# Two Chains Around a Tail and an Arginine-Lined Helix

The most distinctive residue of this site is a methionine, the next-to-last residue of the target chain: long, flexible, nonpolar and sitting in a loop. The target is a DUF7768 domain-containing protein from the Patescibacteria group, and the binder is an antibody Fv made of VH and VL. Structures and outcomes alike are computed, not measured: each effect is read by setting a structure model's interface scores for one design against those for another. Whether any of these designs really binds is unknown.

Target sequence: MKTTKLVLVSYPLEGNLLTCLDEIQKICINVQRAKYIPVAPQIFAIADKQNTDEQVRKVVLNCTKMCLSNMLVNELWMYGSVLTRDMIVSVRLASRYKIPIVPKSEIALRIFMP

Starting design: VH: EVQLVESGGGLVKPGGSLKLSCTASGFTFSSYGMSWVRQTPEKRLEWVAFINYNGSIKYYPDTVKGRFTISRDNAENTLYLQMSSLKSEDTAIYYCARRKEPYFDYWGLGTTLTVSS VL: DIQMTQSPSSLSASLGGRVTITCKASQDILALIAWYQHKPGKGPRLLIHYLDTLGPGIPSRFSGSGSGRDYSFSISNLEPEDVATYYCLQFYSGTSFGAGTKLELK

Predicted structure:
């Protein structure tokens, strides 16, 4: 049997966060169908209605840093039509801790294709 | 230890063809994308070809597109660059480089191509 | 294509000194920059990647910094083995190198 992998979802949190949430939920469904376990802090951060947009970005960034720095996830999967500075922080941490970066968007494919 | 060894360089007349090889050892070759990068006589570095780990995707800059073909044989741990319609501006030292996305972490010593009448 | 303007083209410095080399990108590259050392008869050697992360076995006297379009690379406590040509590389869009900086010791 294949070892089940935990996949951290990286997505640009710009513009309407409810639209981002809808796209991230679709991504998580596709990740599950591919037989991986999606890890998506964005879902919980956006669900907390007390969070401002900036607090959402901070919560997601902190959770992402913890996951990568403690090697709690197996891979970082990159989505979205743009790259943000917070996403690059995640890329640098994944590289530092030798966590594979898996590009899923056209911009990420151009930069991170193995 | 990671080793990349280029071969096949030489003197070719304009319009000619040449195939370079790069033999890899010390790592799982089929897990890495690879590139060819050349150093011109002016000491400038130019990327000239990329191939992903299984060979399904290849990229070239416009300067060599249509004239150069990158390929790999993962069973033989060997990278190739087929060059045709060579021009004097293709004169360079050609390096084989392992891609550790997105940068090049290991390079060979190079093989020299001279294109001259 | 992204153009990388590297300066100076050459420099000379004393042992134990410090040098700084700059690269300016034609557009924002989100700190996706690496620095290479190249000596004649050898392949280029990775020094720094992802802006400021040292490559394997690279001593901490090498450093990188910058943001947006403007990036710097420094060598402190210069040693004789640092005589080489240094190149920046952007990897945000395609792959392009700076023109190189030749370092000599006085």
């Amino acid at each position: 049997m294949k070892t089940t992998k935990l996949v951290l979802v990286s997505y640009p949190l710009e513009g309407n966060l409810l639209t981002c949430l809808d796209e991230i939920q679709k991504i998580c469904i596709n990740v599950q169908r591919a037989k991986y376990i999606p890890v998506a802090p964005q879902i919980f951060a956006i669900a907390d209605k007390q969070n401002t947009d900036e607090q959402v970005r901070k919560v997601v960034l902190n959770c992402t840093k913890m996951c990568l720095s403690n090697m709690l996830v197996n891979e970082l999967w990159m989505y979205g039509s743009v790259l943000t500075r917070d996403m690059i922080v995640s890329v640098r941490l994944a590289s530092r801790y030798k966590i594979p970066i898996v590009p899923k968007s056209e911009i990420a494919l151009r930069i991170f294709m193995p | 230890e990671v080793q990349l060894v280029e071969s096949g360089g030489g003197l070719v007349k304009p319009g000619g063809s040449l195939k370079l090889s790069c033999t890899a050892s010390g790592f799982t070759f089929s897990s890495y994308g690879m590139s060819w990068v050349r150093q011109t006589p002016e000491k400038r570095l130019e990327w000239v070809a990329f191939i992903n780990y299984n060979g399904s995707i290849k990229y070239y800059p416009d300067t060599v597109k249509g004239r150069f073909t990158i390929s790999r044989d993962n069973a033989e741990n060997t990278l190739y660059l087929q060059m045709s319609s060579l021009k004097s501006e293709d004169t360079a030292i050609y390096y084989c480089a392992r891609r550790k996305e997105p940068y090049f972490d290991y390079w060979g010593l190079g093989t020299t191509l001279t294109v001259s009448s | 294509d992204i153009q990388m303007t590297q300066s100076p083209s050459s420099l000379s410095a004393s042992l134990g000194g410090r040098v700084t080399i700059t690269c300016k990108a034609s557009q924002d590259i989100l700190a996706l920059i690496a620095w290479y050392q190249h000596k004649p008869g050898k392949g280029p050697r990775l020094l720094i990647h992802y802006l400021d992360t040292l490559g394997p076995g690279i001593p901490s006297r090498f450093s990188g910094s910058g943001s947006g379009r403007d990036y710097s690379f420094s060598i402190s406590n210069l040693e004789p083995e640092d005589v080489a040509t240094y190149y920046c590389l952007q990897f945000y869009s395609g792959t392009s190198f700076g023109a190189g900086t030749k370092l000599e010791l006085k």

Residues are numbered sequentially along each chain shown.

In the starting model, VH gathers around the methionine, M113. F50, N52 and I57 of CDR-H2 pack against it, while in CDR-H3 the side chain of R99 hydrogen-bonds to the backbone of I111, and E101 and P102 lie against F112, with P102 also reaching I111. VL covers a helix lined with arginines. Its D28 and D52 form salt bridges with the target's R85 and R92, L30 and L32 sit on nonpolar I88, and Y50 rests on V91, R92 and S95. This is the first working design; each trial mutates whichever design is working at the time.

## The methionine contact and the loops around it

What happens when VH F50→L in CDR-H2 is combined with VL Y92→D in CDR-L3? The pair ranks far lower than the working design, which stays as it is. F50 packs on M113, whereas VL Y92 only grazes the target's L83, I107 and I111. The model finds no reliable placement for the mutant, so its new contacts are unknown. One inference is that leucine, lacking an aromatic ring, covers M113 less well, though the trial cannot separate the two mutations.

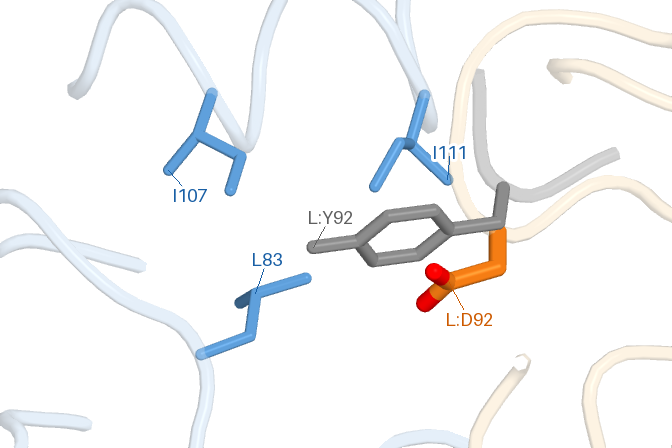
Close-up of VL Y92→D near the target's L83, I107 and I111, with the old side chain gray, the new one orange and the target's residues blue. These views use one predicted model apiece and draw its polar contacts as dashes; the discussion ignores those that don't recur across predictions.

How does the design respond to VH G33→D in CDR-H1 together with VL L32→M in CDR-L1? It is far inferior by the score, and the mutations are dropped. G33 lies lightly against the target's P114, and L32 packs on I88. Methionine is still nonpolar, so the more drastic change is probably the charged side chain placed where glycine has none. That remains an inference, because the mutant's pose is not trustworthy.

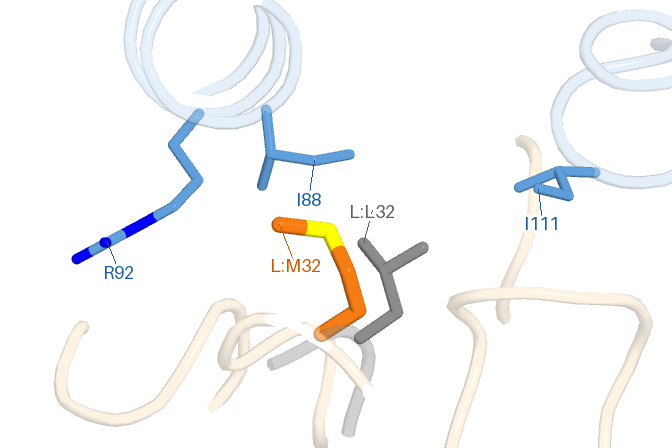
Close-up of VL L32→M near the target's I88, R92 and I111, laid onto the earlier pose.

Now take three mutations at once: VH F50→L, VH R99→F and VL D52→H in CDR-L2. Are they an improvement? They are expected to reduce affinity sharply, and the working design is unchanged. Three contacts are at stake: F50 on M113, the R99 side chain's hydrogen bond to the backbone of I111, and the salt bridge from D52 to the target's R92. With no dependable pose, their fate cannot be followed. A likely factor is that phenylalanine has no polar group with which to replace the hydrogen bond of R99.

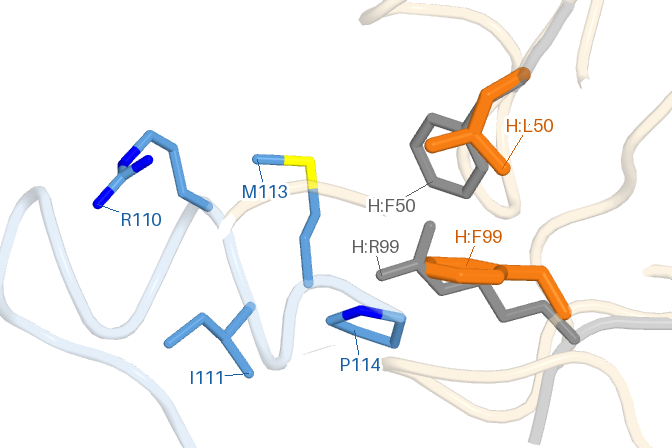
Close-up of VH R99→F and F50→L near the target's R110, I111, M113 and P114, laid onto the earlier pose.

Can VH Y59→S in CDR-H2 and VL Y92→W in CDR-L3 be exchanged for the residues already there? The double mutant ranks far worse and is not carried forward. Both original tyrosines touch the target only lightly, Y59 at M113 and VL Y92 at L83, I107 and I111. Such slight contacts do not explain so large a predicted drop, and the mutant has no settled pose to help.

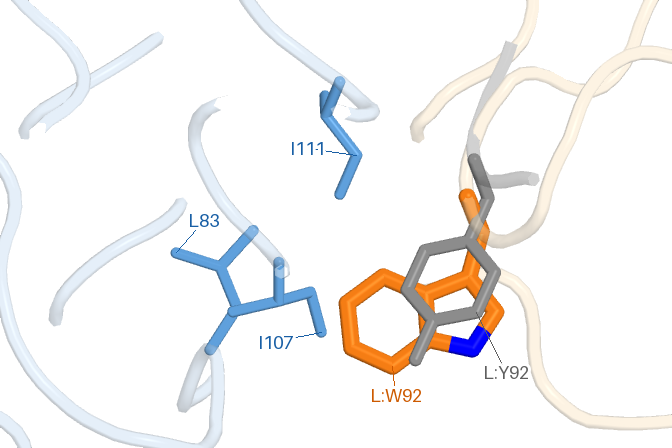
Close-up of VL Y92→W near the target's L83, I107 and I111.

## The CDR-H3 tip and the charged edge of VL

Suppose both mutations introduce an aromatic residue: VH R99→Y in CDR-H3 and VL D28→W in CDR-L1. What is the result? This version is far inferior by the score, so the working design stands. R99 supplies the side-chain hydrogen bond to the backbone of I111, and D28 the salt bridge with R85. Tryptophan carries no charge to balance that arginine, which may contribute, but the model places neither new residue with confidence.

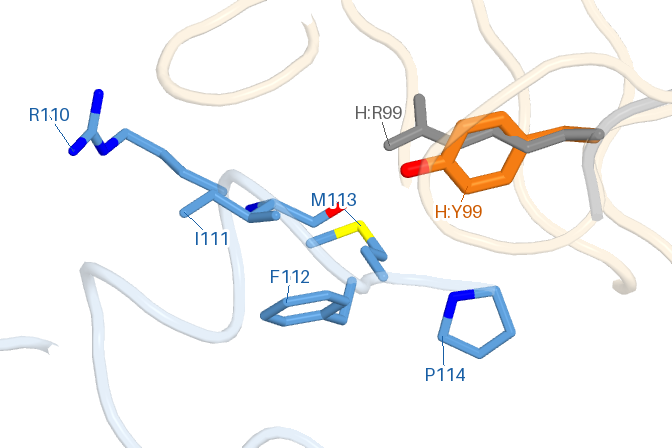
Close-up of VH R99→Y near the target's R110, I111, F112, M113 and P114, laid onto the earlier pose.

What if the changes in CDR-L1 are gentler, with VL D28→E and VL L30→V? The outcome is a near tie, and the working design is kept. E28 loses the steady salt bridge with R85. V30 still packs on R85 and I88 but gives up L83, while VL Y92 gains packing on I107. The likely reason for so little change is that both substitutions keep the character of the original, one acidic and one nonpolar.

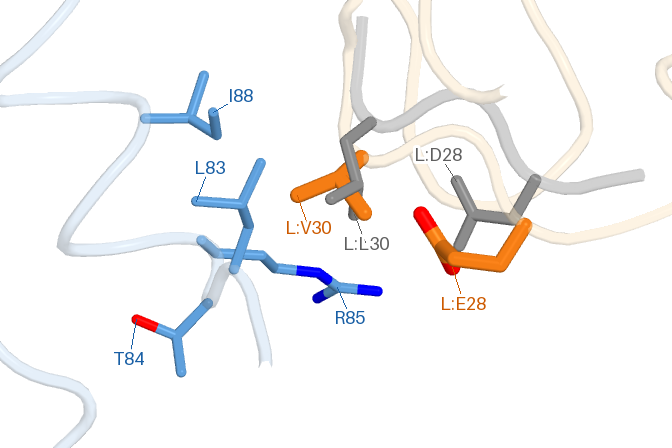
Close-up of VL L30→V and D28→E near the target's L83, T84, R85 and I88.

Next, VH P102→G strips a ring from CDR-H3 while VL T53→E adds an acid to CDR-L2. Where does the pair rank? Far higher: it is expected to enhance affinity strongly, and it becomes the working design. P102 loses its packing on I111 and F112, but G102 forms a backbone-to-backbone hydrogen bond with I111. T53 has no steady contact, whereas E53 makes a salt bridge with the target's R96. Nearby, VH E101 gains a hydrogen bond to S95 and packing on I101. The attraction between E53 and R96 is a plausible contributor, but the two mutations arrive together and their shares are unknown.

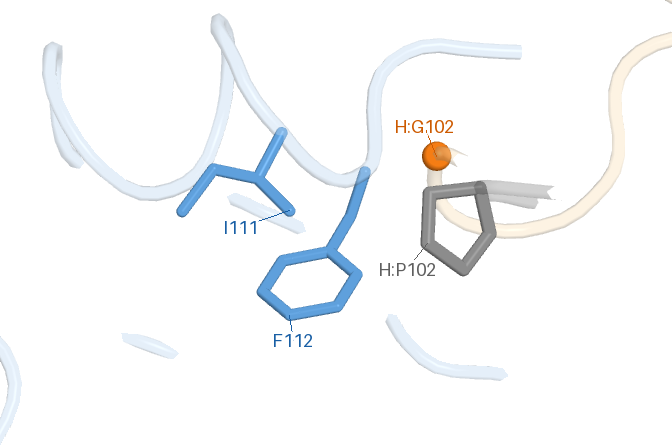
Close-up of VH P102→G near the target's I111 and F112.

Does the new working design accept VH R99→K, VL L30→A and VL L32→N? The triple mutant ranks far lower and is set aside. Here R99 reaches the backbone of both R110 and I111, L30 packs on L83 and I88, and L32 packs on I88 and I111. Alanine offers less nonpolar surface, and asparagine puts a polar group among nonpolar residues, so weaker coverage by VL is a reasonable inference. No confident model of the mutant exists to confirm it.

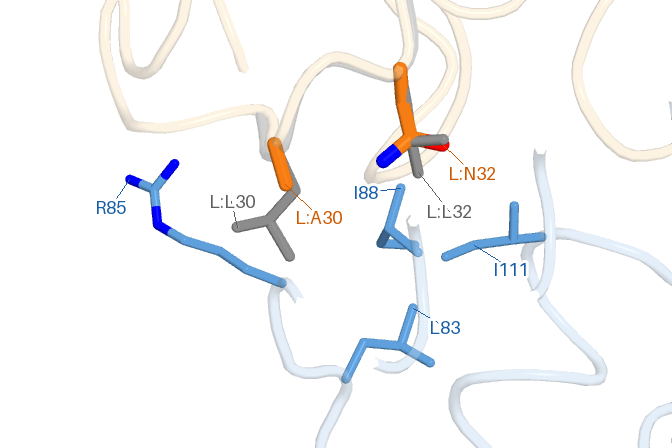
Close-up of VL L30→A and L32→N near the target's L83, R85, I88 and I111, laid onto the earlier pose.

Consider VH Y59→V, VH E101→I and VL E53→W, which exchange polar or acidic residues for more nonpolar ones. Is the result better? It is far inferior by the score, and nothing is carried forward. E101 hydrogen-bonds to S95 and packs on I101 and F112, E53 pairs with R96, and Y59 only brushes M113. Neither isoleucine nor tryptophan has an acidic group, so the loss of these polar contacts probably matters, although the mutant's own contacts cannot be read.

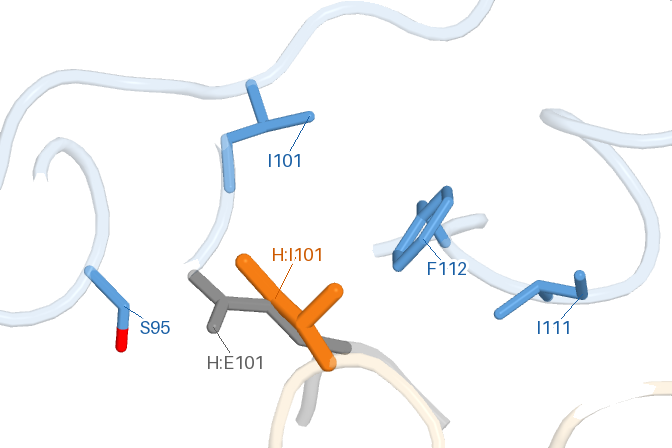
Close-up of VH E101→I near the target's S95, I101, I111 and F112.

## Where CDR-H1 and CDR-L3 meet the tail

Can CDR-H1 carry larger side chains, with VH S31→Y and VH G33→Q, while VL F91→Y changes CDR-L3? The combination is expected to reduce affinity by a wide margin, and the working design holds its place. S31 and G33 both lie lightly against P114, and F91 touches I111. Crowding at P114 is one possible explanation, since both VH mutations add bulk there. The pose is too uncertain to show it.

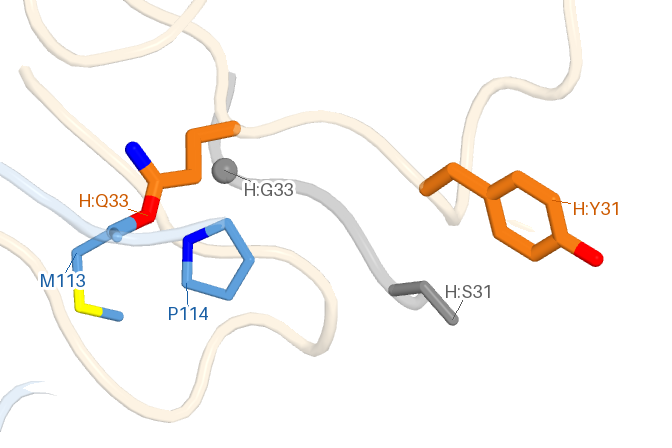
Close-up of VH G33→Q and S31→Y near the target's M113 and P114.

What does VH G102→D do when VL F91→Y accompanies it? The pair ranks far worse, leaving the working design untouched. G102 holds the backbone-to-backbone hydrogen bond with I111, and F91 makes a slight contact with the same residue. Aspartate puts a charged side chain beside nonpolar I111, which is a fair suspicion but not an isolated cause. The model offers no firm placement for either mutation.

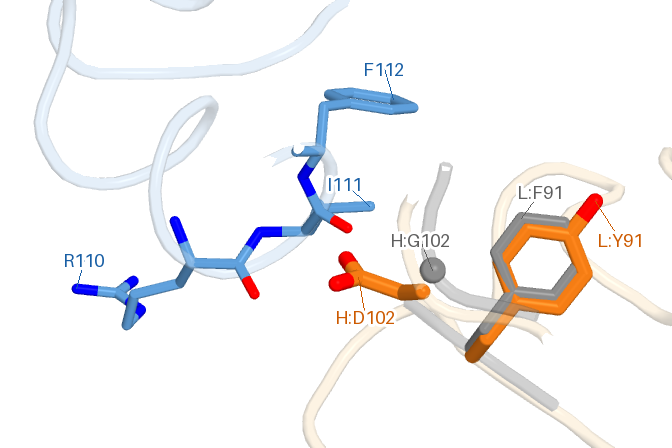
Close-up of VH G102→D and VL F91→Y near the target's R110, I111 and F112, laid onto the earlier pose.

## CDR-L1 and CDR-L2 over the arginine helix

Three VL positions change next: L30→Y, Y50→T and L51→Y. Do the tyrosines make up for the one removed? By the score they do not; the mutant is far inferior and is discarded. Y30 merely skims L83, R85 and I88, where L30 packed on L83 and I88. T50 still packs on R92 but loses V91, S95 and the backbone hydrogen bond that Y50 makes to R92. There are gains as well: Y51 packs on and hydrogen-bonds to R85, VH Y59 packs on M113, and VL Y92 packs on I107. Threonine's small, nonaromatic side chain may cover the helix less well than tyrosine does.

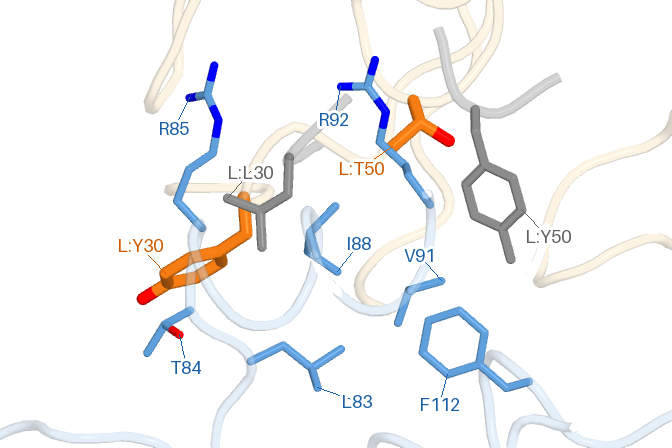
Close-up of VL Y50→T and L30→Y near the target's L83, T84, R85, I88, V91, R92 and F112.

What follows from VL A31→D in CDR-L1 and VL S93→G in CDR-L3? This version ranks higher and becomes the working design. A31 and S93 have no steady contact with the target. D31 forms a salt bridge with R85, and G93 makes only a light touch on R110. The new pairing of opposite charges is the likelier source of the gain, though the trial does not test D31 alone.

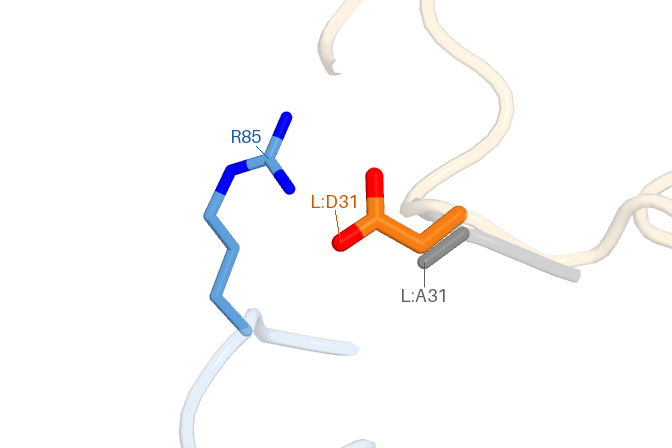
Close-up of VL A31→D near the target's R85.

How does a triple mutation fare that joins VH R99→K with VL L51→A and VL Y92→R? It is superior by the score, and all three mutations are carried forward. The side chain of K99 hydrogen-bonds to the backbone of I111 and M113, where R99 reached R110 and I111. A51 loses a slight contact with the target's R92, and VL R92 keeps light touches on L83 and I111. Elsewhere, D31 shifts its salt bridge from R85 to the target's R92, and G102 loses its backbone hydrogen bond with I111. Lysine, like arginine, is positively charged and can hydrogen-bond, which plausibly explains why position 99 tolerates the exchange. What drives the gain itself is unresolved.

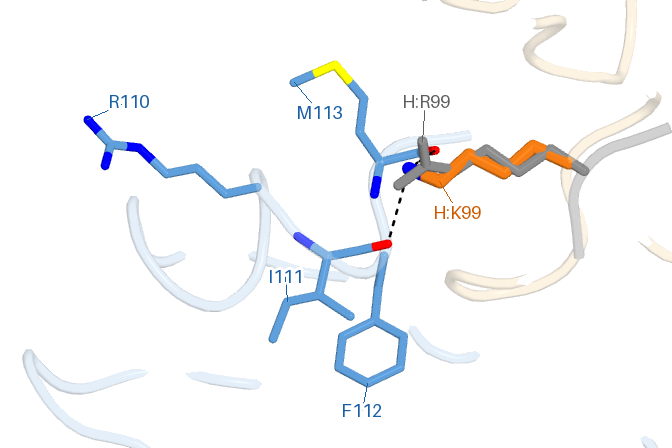
Close-up of VH R99→K near the target's R110, I111, F112 and M113.

## The tail and the helix, tested together

Would more aromatic surface help, from VH G102→W in CDR-H3 and VL L30→Y in CDR-L1? The double mutant ranks far lower, and the working design remains. W102 does gain packing on I111 and F112, but E101 loses its packing on F112. Y30 keeps only R85, while L30 also covers L83 and I88. Trading a nonpolar side chain for one with a polar hydroxyl may suit L83 and I88 poorly.

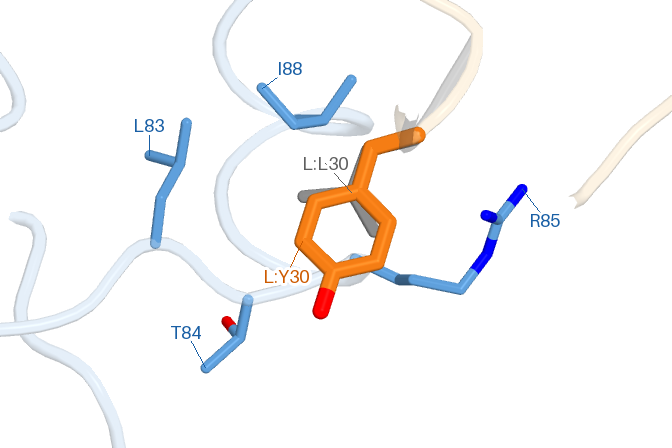
Close-up of VL L30→Y near the target's L83, T84, R85 and I88.

Where does the design stand after VH Y53→Q in CDR-H2 and VH K99→F in CDR-H3? Far below the working design, which is retained. Q53 still packs on P114 but loses the backbone-to-backbone hydrogen bond that Y53 makes there. F99 packs on M113, yet the side-chain hydrogen bonds to the backbone of I111 and M113 are gone. G102 regains its backbone hydrogen bond with I111, and E101 loses F112. Phenylalanine cannot replace lysine's polar contacts, which is a probable part of the predicted loss.

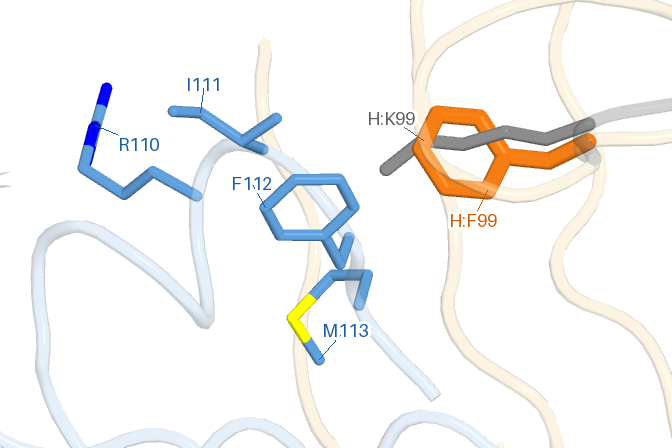
Close-up of VH K99→F near the target's R110, I111, F112 and M113.

Do VH Y53→P, VH G102→K and VL L30→A work together? They are expected to reduce affinity greatly, and none is kept. Y53 contacts P114 through both packing and a backbone hydrogen bond, G102 only touches I111, and L30 packs on L83, R85 and I88. Alanine's smaller nonpolar surface probably covers that last group less fully. No trustworthy pose shows what the three new residues do.

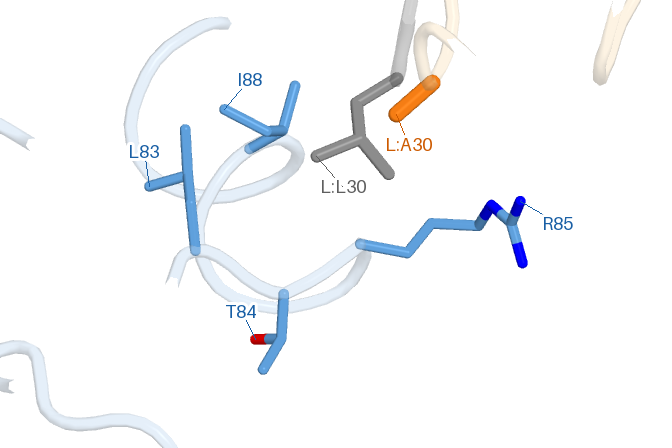
Close-up of VL L30→A near the target's L83, T84, R85 and I88, laid onto the earlier pose.

Finally for CDR-L2, how do VL Y50→G and VL E53→Y compare with the residues they replace? They rank far worse, and the working design stays. G50 keeps the backbone hydrogen bond to R92 but loses the packing on V91 and R92. E53, which in this model pairs with R92, gives way to Y53, which packs on R92 without a salt bridge. D31 gains a salt bridge with R85, while K99 loses its bond to M113 and L30 its packing on R85. The loss of tyrosine's aromatic surface and of glutamate's charge fits the decline, but their shares cannot be divided.

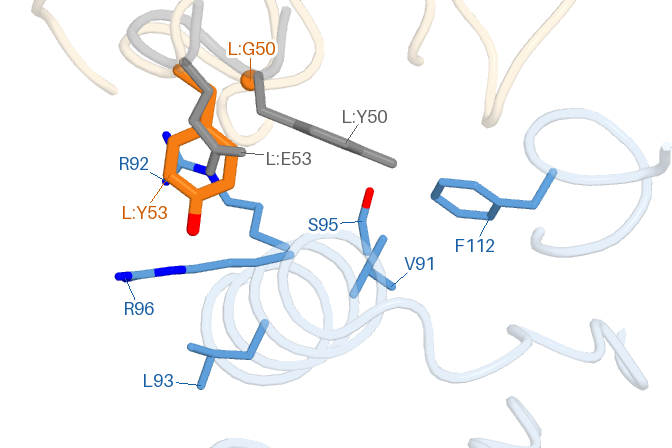
Close-up of VL Y50→G and E53→Y near the target's V91, R92, L93, S95, R96 and F112.

The overall best is therefore the design that joins VH R99→K and P102→G with VL A31→D, L51→A, T53→E, Y92→R and S93→G. It ranks far higher than the starting design, and its interface is modelled with confidence.

Final design: VH: EVQLVESGGGLVKPGGSLKLSCTASGFTFSSYGMSWVRQTPEKRLEWVAFINYNGSIKYYPDTVKGRFTISRDNAENTLYLQMSSLKSEDTAIYYCARKKEGYFDYWGLGTTLTVSS VL: DIQMTQSPSSLSASLGGRVTITCKASQDILDLIAWYQHKPGKGPRLLIHYADELGPGIPSRFSGSGSGRDYSFSISNLEPEDVATYYCLQFRGGTSFGAGTKLELK

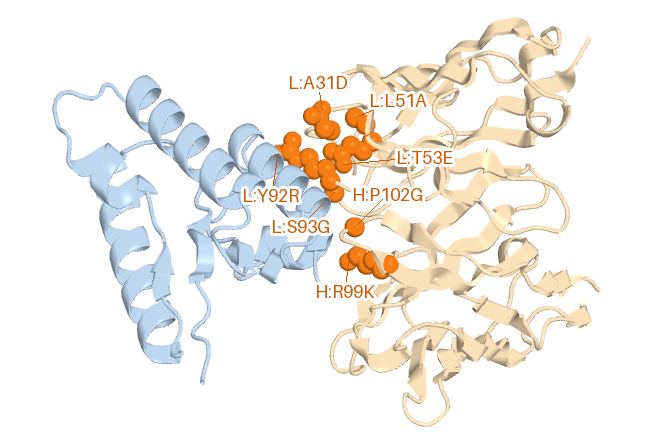
The whole final complex, with the target pale blue, the binder pale orange and the side chains that differ from the start shown as orange spheres.

## What this target wants from a binder

The predictions favor a binder that treats the site as two surfaces. At the tail, M113 calls for nonpolar cover. F50, N52 and I57 of VH provide the packing, and F50→L appears only in mutants that rank far lower, always with other mutations. Y53 adds packing and a backbone hydrogen bond at P114.

VH position 99 favors a long, positively charged side chain that can hydrogen-bond to the tail's backbone. Arginine and lysine both serve in working designs, while phenylalanine and tyrosine appear only in versions that fall far behind. Lysine also occurs in one such version, but alongside two VL changes. E101 is worth keeping for its contacts with S95, I101 and F112. Glycine at 102 arrives with a large predicted gain, shared with T53→E, and aspartate, tryptophan and lysine there all accompany large losses.

On the helix, the target's R85, R92 and R96 favor acidic partners. D28, D31, D52 and E53 of VL supply them, and their pairings shift between models, so the cluster may matter more than any single bridge. D28→E loses its steady contact at no clear cost, whereas uncharged tryptophan at 28, and tryptophan or tyrosine at 53, come with steep predicted declines.

Between the charges, L30 and L32 give L83 and I88 the nonpolar side chains they need. Valine at 30 is about as good in its one trial, while alanine and tyrosine there, and methionine or asparagine at 32, appear only in far lower-ranking combinations. Y50 offers broad aromatic cover over V91 and R92 that threonine and glycine do not match.

The predictions also advise caution at positions that barely touch the target. Larger residues at VH 31 and 33, replacements of VH Y59, and VL F91→Y all coincide with large losses, though never alone. VL position 92 is less predictable: aspartate and tryptophan sit in mutants that rank far lower, arginine in one that ranks higher. Because most mutations are tried in company, these preferences are best treated as hypotheses to test one residue at a time.